Student: What is the starting design, and how does it sit?

The target, an RNA recognition motif from Oceanospirillales: MNIILAGFTSDVTEAELRELLSRYAEVDELEIIPGDLPEQTVAILTVEASNAEAHWVSRRLTGLYWHGHSLRAYVSLF

The binder, a nanobody numbered sequentially along its chain: QVQLQESGGGLVQAGGSLRLSCAASGSIGRILESGWYRQAPGKQRELLASISLGVSPGYADSVKDRFTISRDNAKNTVYLQINSLKPEDTAVYYCNSELLLARGTYEEYWGQGTQVTVSS

The predicted pose of the binder on its target:
Amino acid sequence: MNIILAGFTSDVTEAELRELLSRYAEVDELEIIPGDLPEQTVAILTVEASNAEAHWVSRRLTGLYWHGHSLRAYVSLF
Amino acid sequence: QVQLQESGGGLVQAGGSLRLSCAASGSIGRILESGWYRQAPGKQRELLASISLGVSPGYADSVKDRFTISRDNAKNTVYLQINSLKPEDTAVYYCNSELLLARGTYEEYWGQGTQVTVSS
């Protein structure tokens, strides 16, 4: 299952994200995709989870205040 | 304000092909995911294909060998190539996009739809 994580800026590192995410899910792959503006940076998470588990993780991440950021998460359609 | 506009529908004979387009305009921010759906009269809207940032395209089993989704980031346009069309493919085709706006908000937008009619 893939989760799109946003709400942070380009100063966030992969190591910081992996440390946070380890509390919620087993992440197989993580890719940080920069945008044209720093606040448009997103992360794509590949997680070993059912659809229901992925949505549960997404709800836990959405609204979480972390490193000065208010996070948002979205489970991709496929 | 953001708008999605579908185009490329029409009347086509069975076995034919169409290329549907979904053009995004306005203060788009960033397109996170786009999907193509269809709805025939009296039926529920059906998800057909999606394309996301950094993820391979996904397809419903019913169309995966005939339909191809793609995007052109320079034009903010998502395409659905629909091949080997059958009368059963007759429907209004809709695009949908999930956007990350400049303020960090997620917003979902739908187009108005484009009619595809496949004659036997």

Tutor: Binder R30, in CDR1, hydrogen-bonds to the backbone of target I33, P34 and Q40. Binder E33 lies against target Y74, S76 and L77, bonding to L77's backbone. Framework L47 and CDR2's S50 cover target L77 and F78, while binder V55 meets target N2. In CDR3, E98 rests on target Y74, L100 on Q40, and Y106 on A6 and R72. All structures and binding effects here are computed estimates that experiments would have to confirm.

Student: With that as the baseline, what is your verdict on G54->Q/Y106->R?

Tutor: Unfavourable; predicted binding goes down, and no reliable pose emerges. CDR2's G54 only grazes target E31 and I33. Replacing binder Y106 with arginine would put a positive charge beside target R72, though either substitution could be responsible.

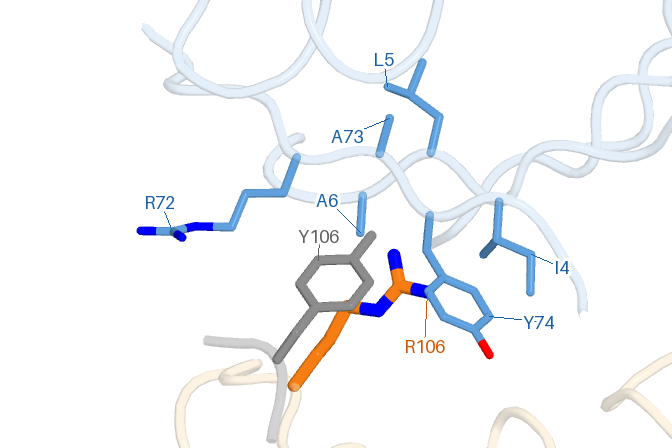
Y106->R on the earlier pose near target A6 and R72, with the old side chain gray, the new orange and target residues blue. The close-ups each come from a single predicted structure, whose polar contacts are dashed; the description keeps to bonds found in a majority of the models.

Student: Could R30->P/Y106->F weaken the interaction?

Tutor: Yes, it likely does, and the pose is uncertain. Proline cannot supply binder R30's hydrogen bonds to the target backbone, and phenylalanine lacks Y106's hydroxyl. Their effects cannot be separated.

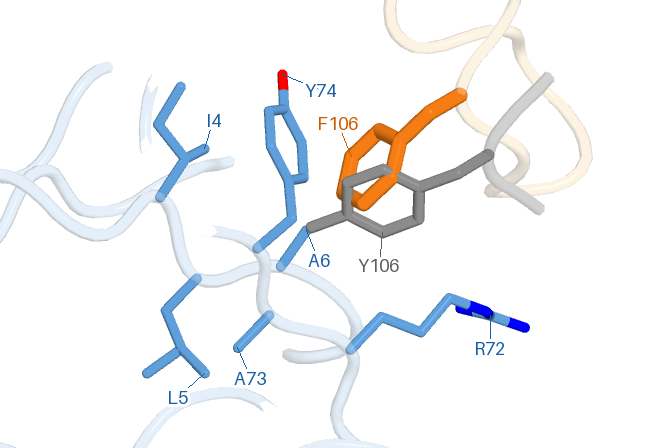
Y106->F beside target A6, R72 and Y74.

Student: Does L53->G undermine the baseline?

Tutor: Yes, by prediction, leaving no dependable pose. CDR2's L53 only brushes target I33, V42 and I44, but removing it may leave that hydrophobic patch uncovered or loosen the loop.

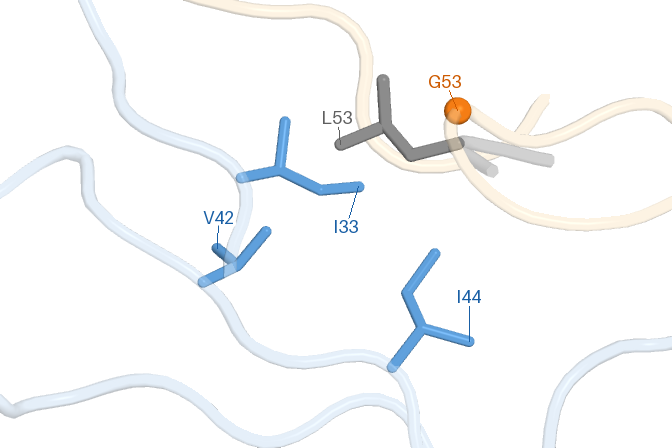
L53->G near target I33, V42 and I44.

Student: What happens to affinity with E33->Q/G54->D/V55->I?

Tutor: Predicted affinity falls, and the placement is unclear. Binder E33 loses its charge beside target L77, aspartate arrives near the acidic target E31, and the side chain against target N2 grows. Any of these might contribute.

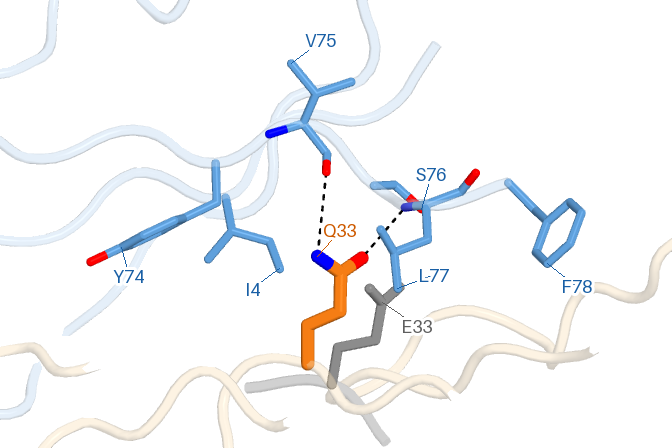
E33->Q beside target Y74, S76 and L77.

Student: How do you rate S52->H/G54->Y?

Tutor: Unfavourable; modelled binding drops, without a trustworthy pose. Binder S52 sits lightly by target S76, and G54 by target E31 and I33. Adding rings at both positions may crowd CDR2.

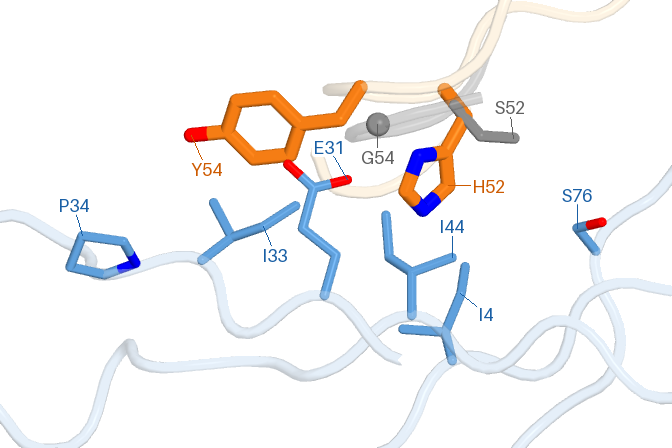
S52->H/G54->Y near target E31, I33 and S76.

Student: Might G35->S/S50->T weaken binding?

Tutor: Yes, that is the prediction, with the pose unresolved. CDR1's G35 skims target L77, and binder S50 lies against L77 and F78. Both grow, so perhaps room is limited there.

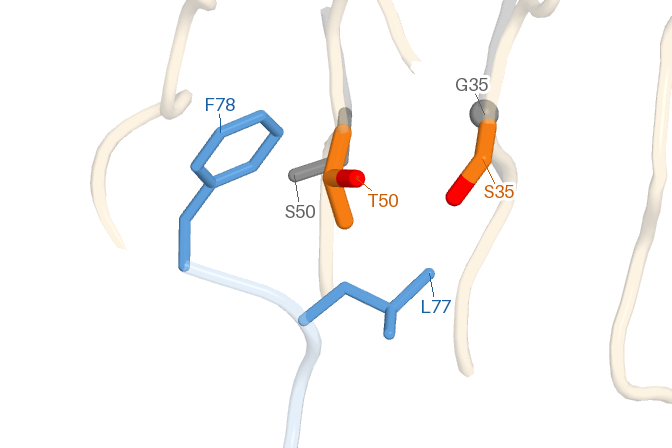
G35->S/S50->T beside target L77 and F78.

Student: Does L100->D undercut the existing fit?

Tutor: It is predicted to, and no convincing pose remains. Binder L100 rests on target Q40. Aspartate offers less nonpolar surface and brings negative charge near target E39, which could explain the loss.

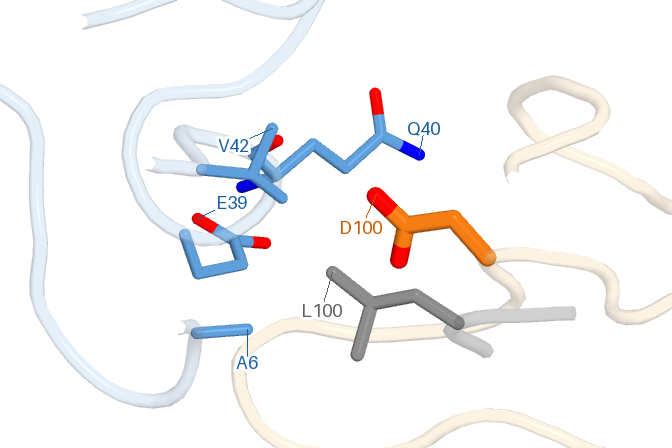
L100->D on the earlier pose, near target E39 and Q40.

Student: What does S52->I do to affinity?

Tutor: Computed affinity rises sharply, making this the new baseline. Where serine hardly reaches target S76, isoleucine nestles against I4, I44 and S76. Binder L53 also settles onto target I33 and I44, although V55 leaves target N2. A branched hydrocarbon seems well suited to these exposed hydrophobic strands.

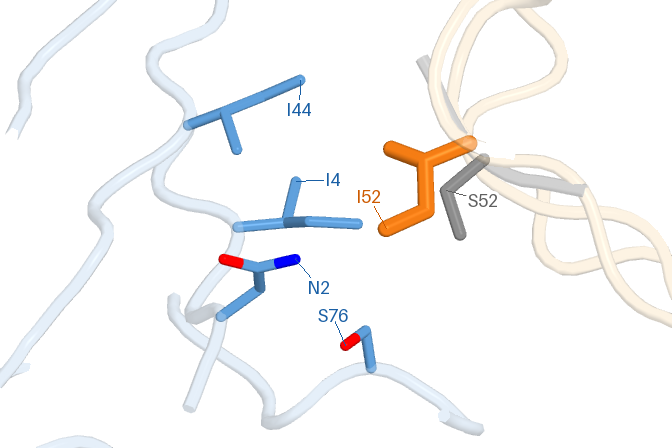
S52->I among target I4, I44 and S76.

Student: Your verdict on G35->P/G58->R/L100->I?

Tutor: Unfavourable; expected binding declines. Binder P35 gains packing on target L77, and CDR2's R58 on F78. But I100 only skims target A6 and Q40, where leucine sits snugly, and binder R30 loses its bond to Q40's backbone. The gains apparently fail to cover the losses.

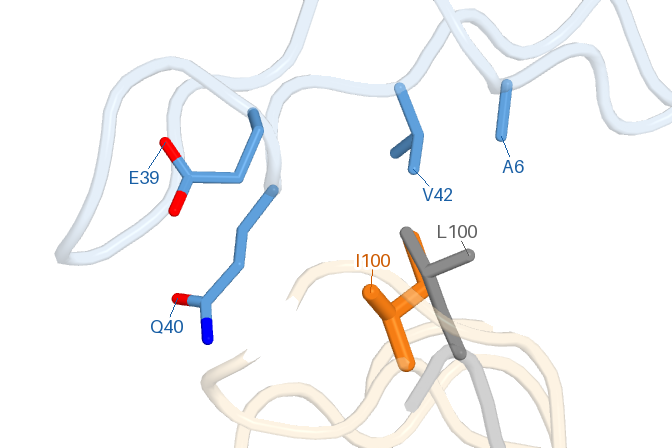
L100->I near target A6, Q40 and V42.

Student: Could E98->D weaken the interaction?

Tutor: Yes, it likely does. The charge is unchanged, but the shorter aspartate scarcely reaches target Y74, and binder E33 also loses its packing on that ring. Length seems to matter here.

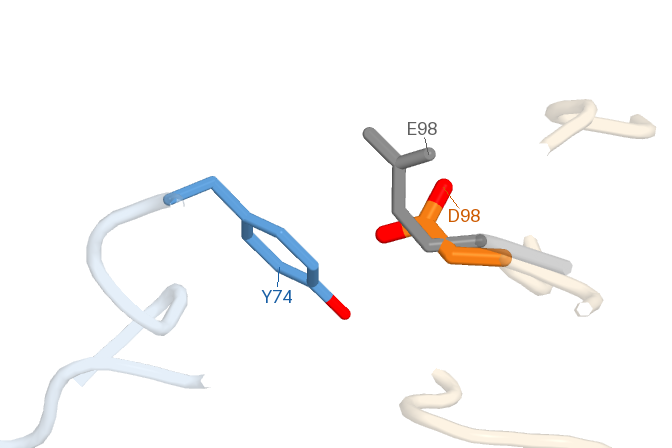
E98->D beside target Y74.

Student: Does L53->I compromise the baseline?

Tutor: No, it keeps pace in the predictions, and the baseline stands. Isoleucine retains target I33 but gives up V42 and I44. Binder V55 replaces I52 against target I44, and binder Y106 gains a bond to target A73's backbone, suggesting an even trade.

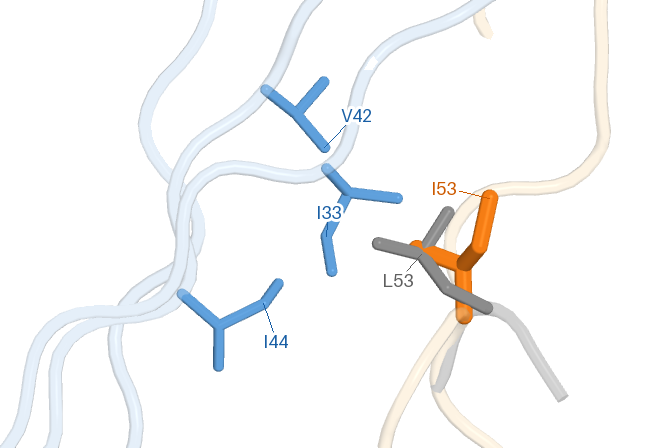
L53->I near target I33, V42 and I44.

Student: Where does affinity go with R30->S?

Tutor: Predicted affinity falls steeply. Arginine's long side chain bonds to the backbone of target I33, P34 and Q40, whereas serine only just reaches Q40. A new salt bridge from binder E98 to target R72 does not compensate, suggesting that R30 is an anchor.

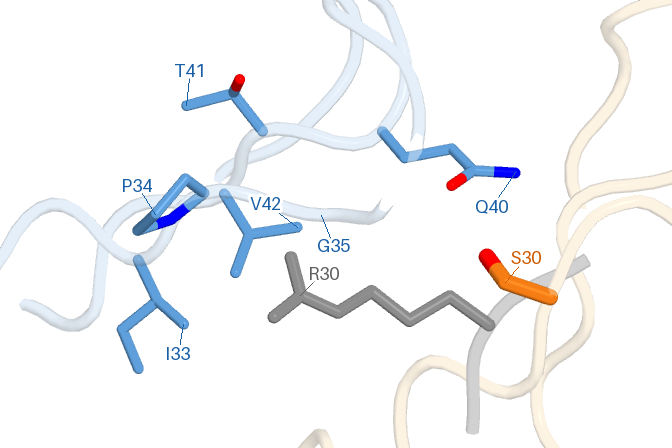
R30->S near target I33, P34 and Q40.

Student: How would you judge S50->L/Y59->M/Y106->W?

Tutor: Very unfavourable; modelled binding drops a long way. Binder L50 still meets target L77 and F78, but CDR2's M59 loses tyrosine's faint touch on F78. In this baseline, binder Y106 bonds to the backbone of target I4, A6 and R72; tryptophan loses those bonds and the packing on A6. Binder L47 also slips off target L77, so blame is hard to assign.

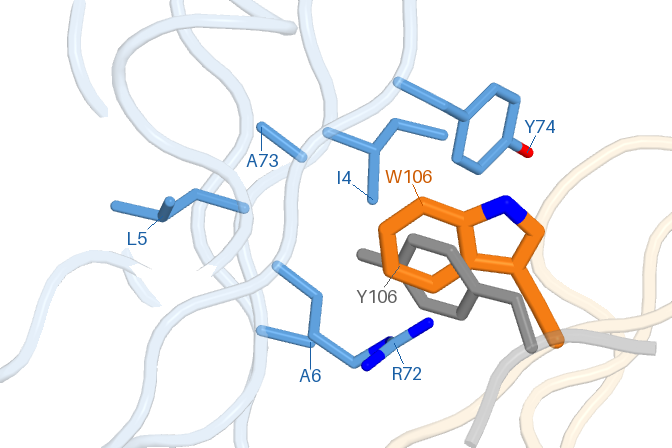
Y106->W near target A6, R72 and Y74.

Student: Could R30->S/G104->D/Y106->M weaken binding?

Tutor: Unlikely; it should strengthen it, and it becomes the baseline. Binder S30 again forfeits arginine's bonds, but CDR3's D104 hydrogen-bonds through its backbone to target R72, which G104 only grazes. Flexible M106 lacks tyrosine's bonds yet fits against target A6, R72 and Y74. Binder R103 pairs backbones with target G7, and binder E33 bonds to target Y74. Since R30->S alone hurts, the CDR3 substitutions presumably supply the gain.

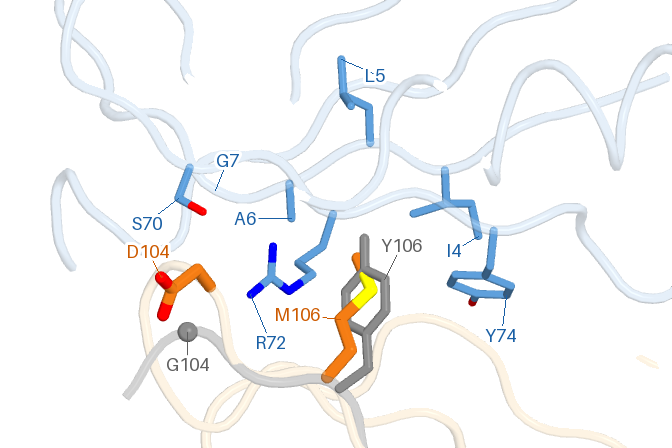
G104->D/Y106->M near target A6, R72 and Y74.

Student: Does S30->R/L53->I undermine that arrangement?

Tutor: No, it is predicted to build on it, and both carry forward. Binder R30 recovers the backbone of target I33, P34 and Q40, while I53 holds target I33 as leucine does. Binder L32 gains target I4, and I52 gains N2 and S76. The earlier single substitutions point to arginine as the likelier cause.

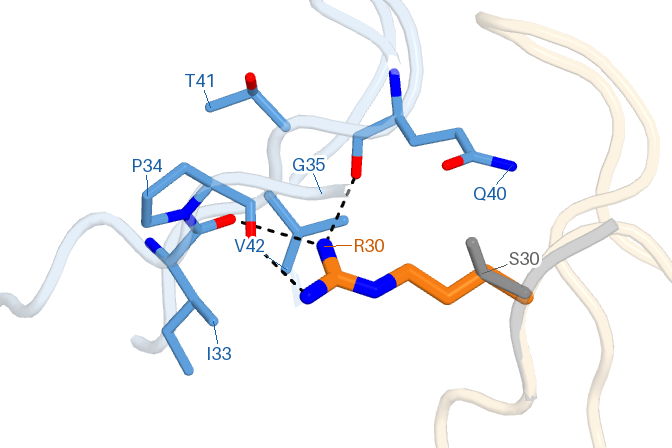
S30->R near target I33, P34 and Q40.

Student: What happens to affinity with G35->A/G58->N?

Tutor: Computed affinity falls heavily. Binder position 35 goes from skimming target L77 to pressing on F78, while N58 loses glycine's light contact with F78. Binder L47 and S50 both lose target L77. This suggests the target's tail shifts into a poorer position.

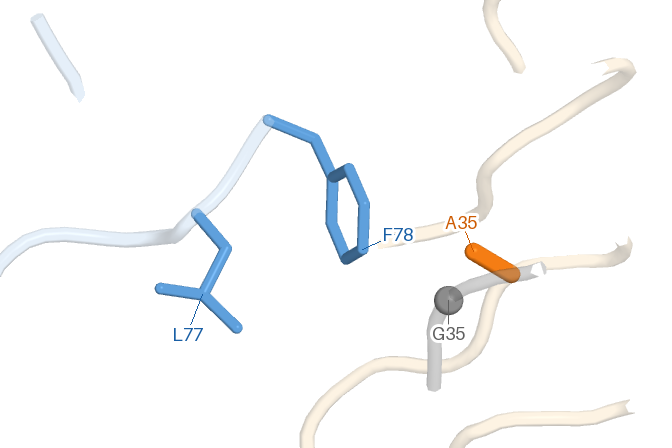
G35->A beside target L77 and F78.

Student: What verdict would you give V55->G/D104->G/T105->S?

Tutor: Favourable; predicted binding goes up, giving a new baseline. Binder G55 gives up valine's faint contacts with target N2 and I44. G104 keeps the backbone bond to target R72, so that bond needs no aspartate, and S105 grazes R72 as threonine does. Binder L32 gains target V42 and Y74, and I52 gains I44 while leaving N2 and S76. Smaller side chains may let the loops settle, but none earns separate credit.

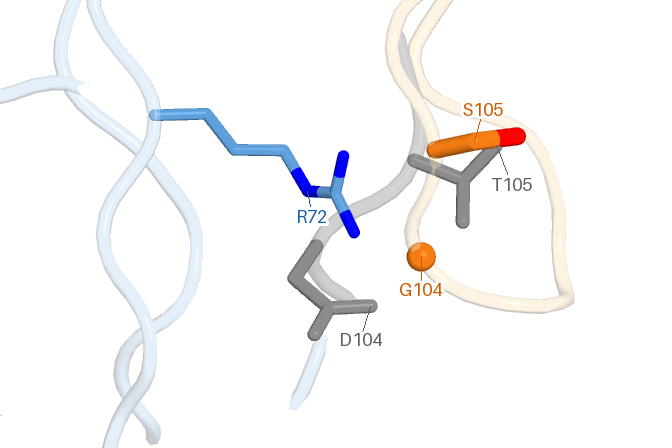
D104->G/T105->S beside target R72, with the old binder laid onto the new pose.

Student: Could S105->W weaken the interaction?

Tutor: Unlikely; it should stay similar, so serine is kept. Tryptophan lies against target R72, which serine only brushes. Aromatic rings often suit arginine, and the contacts don't explain why this one brings no benefit.

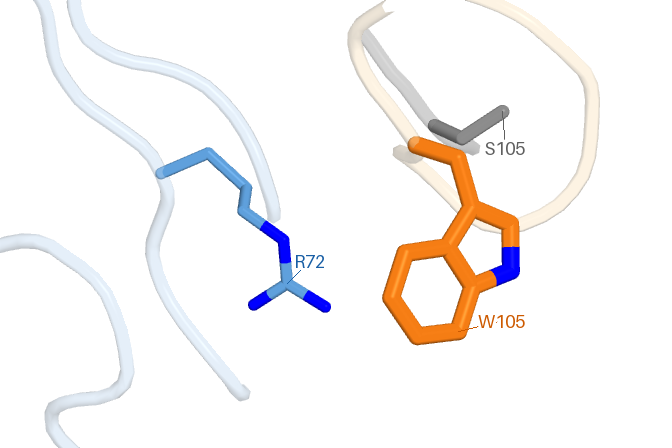
S105->W beside target R72.

Student: Does S50->L/G54->S undermine the baseline?

Tutor: Yes, severely, according to the prediction. Binder L50 keeps target L77 and F78, and S54 remains loosely near target I33 and I44, now brushing E31 too. However, binder E33 loses its bond and packing with target Y74, turning toward S76 and F78, and binder L47 loses target L77. Leucine's bulk may displace the tail, though it is never tried alone.

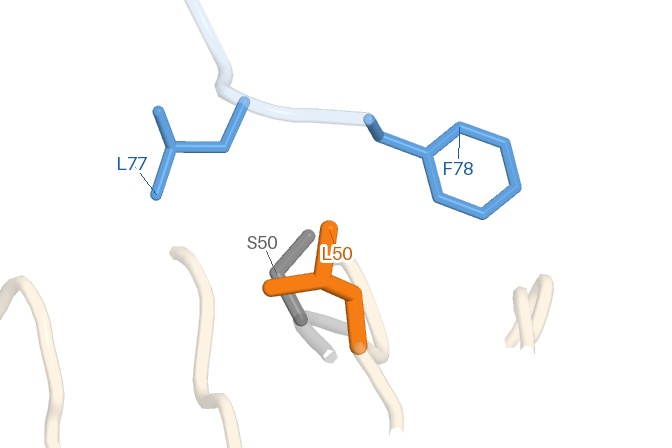
S50->L beside target L77 and F78.

Student: Which design is best overall?

Tutor: The one carrying S52->I/L53->I/V55->G/T105->S/Y106->M. It is predicted to bind far better than the start, with a confidently modelled interface.

Its sequence: QVQLQESGGGLVQAGGSLRLSCAASGSIGRILESGWYRQAPGKQRELLASIIIGGSPGYADSVKDRFTISRDNAKNTVYLQINSLKPEDTAVYYCNSELLLARGSMEEYWGQGTQVTVSS

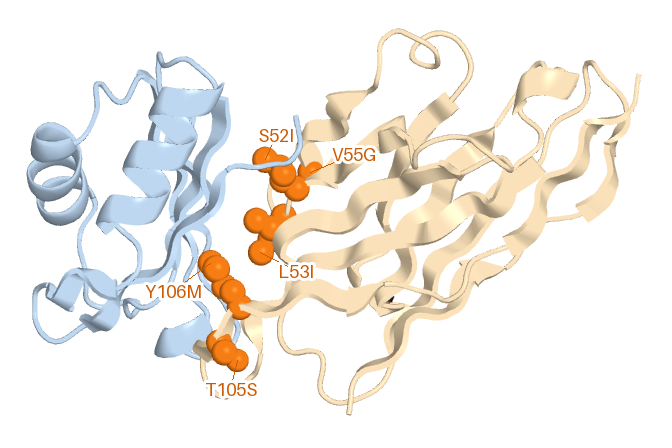
The final complex, target pale blue and binder pale orange, with side chains that differ from the start as orange spheres.

Student: So what does this target want from a binder?

Tutor: The predictions favor hydrophobic cover for its strands. Isoleucine at binder 52, against target I44, gives the clearest single gain. Leucine or isoleucine at 53 covers target I33, V42 and I44, and binder L32 covers I4, V42 and Y74.

Around that patch, they favor arginine at binder 30 to reach the backbone of target I33, P34 and Q40, glutamates at 33 and 98 against target Y74, and leucine at 100 against target A6 and Q40. Methionine at 106 and the backbone of 104 engage target R72. Binder L47 and a small residue at 50 hold target L77 and F78.

They disfavor shortening binder 30 or 98, stripping 53 to glycine, and putting aspartate at 100. Every variant that enlarges G35, S50, G54 or G58 also fares worse, though always alongside other substitutions, so keeping these small is the cautious choice.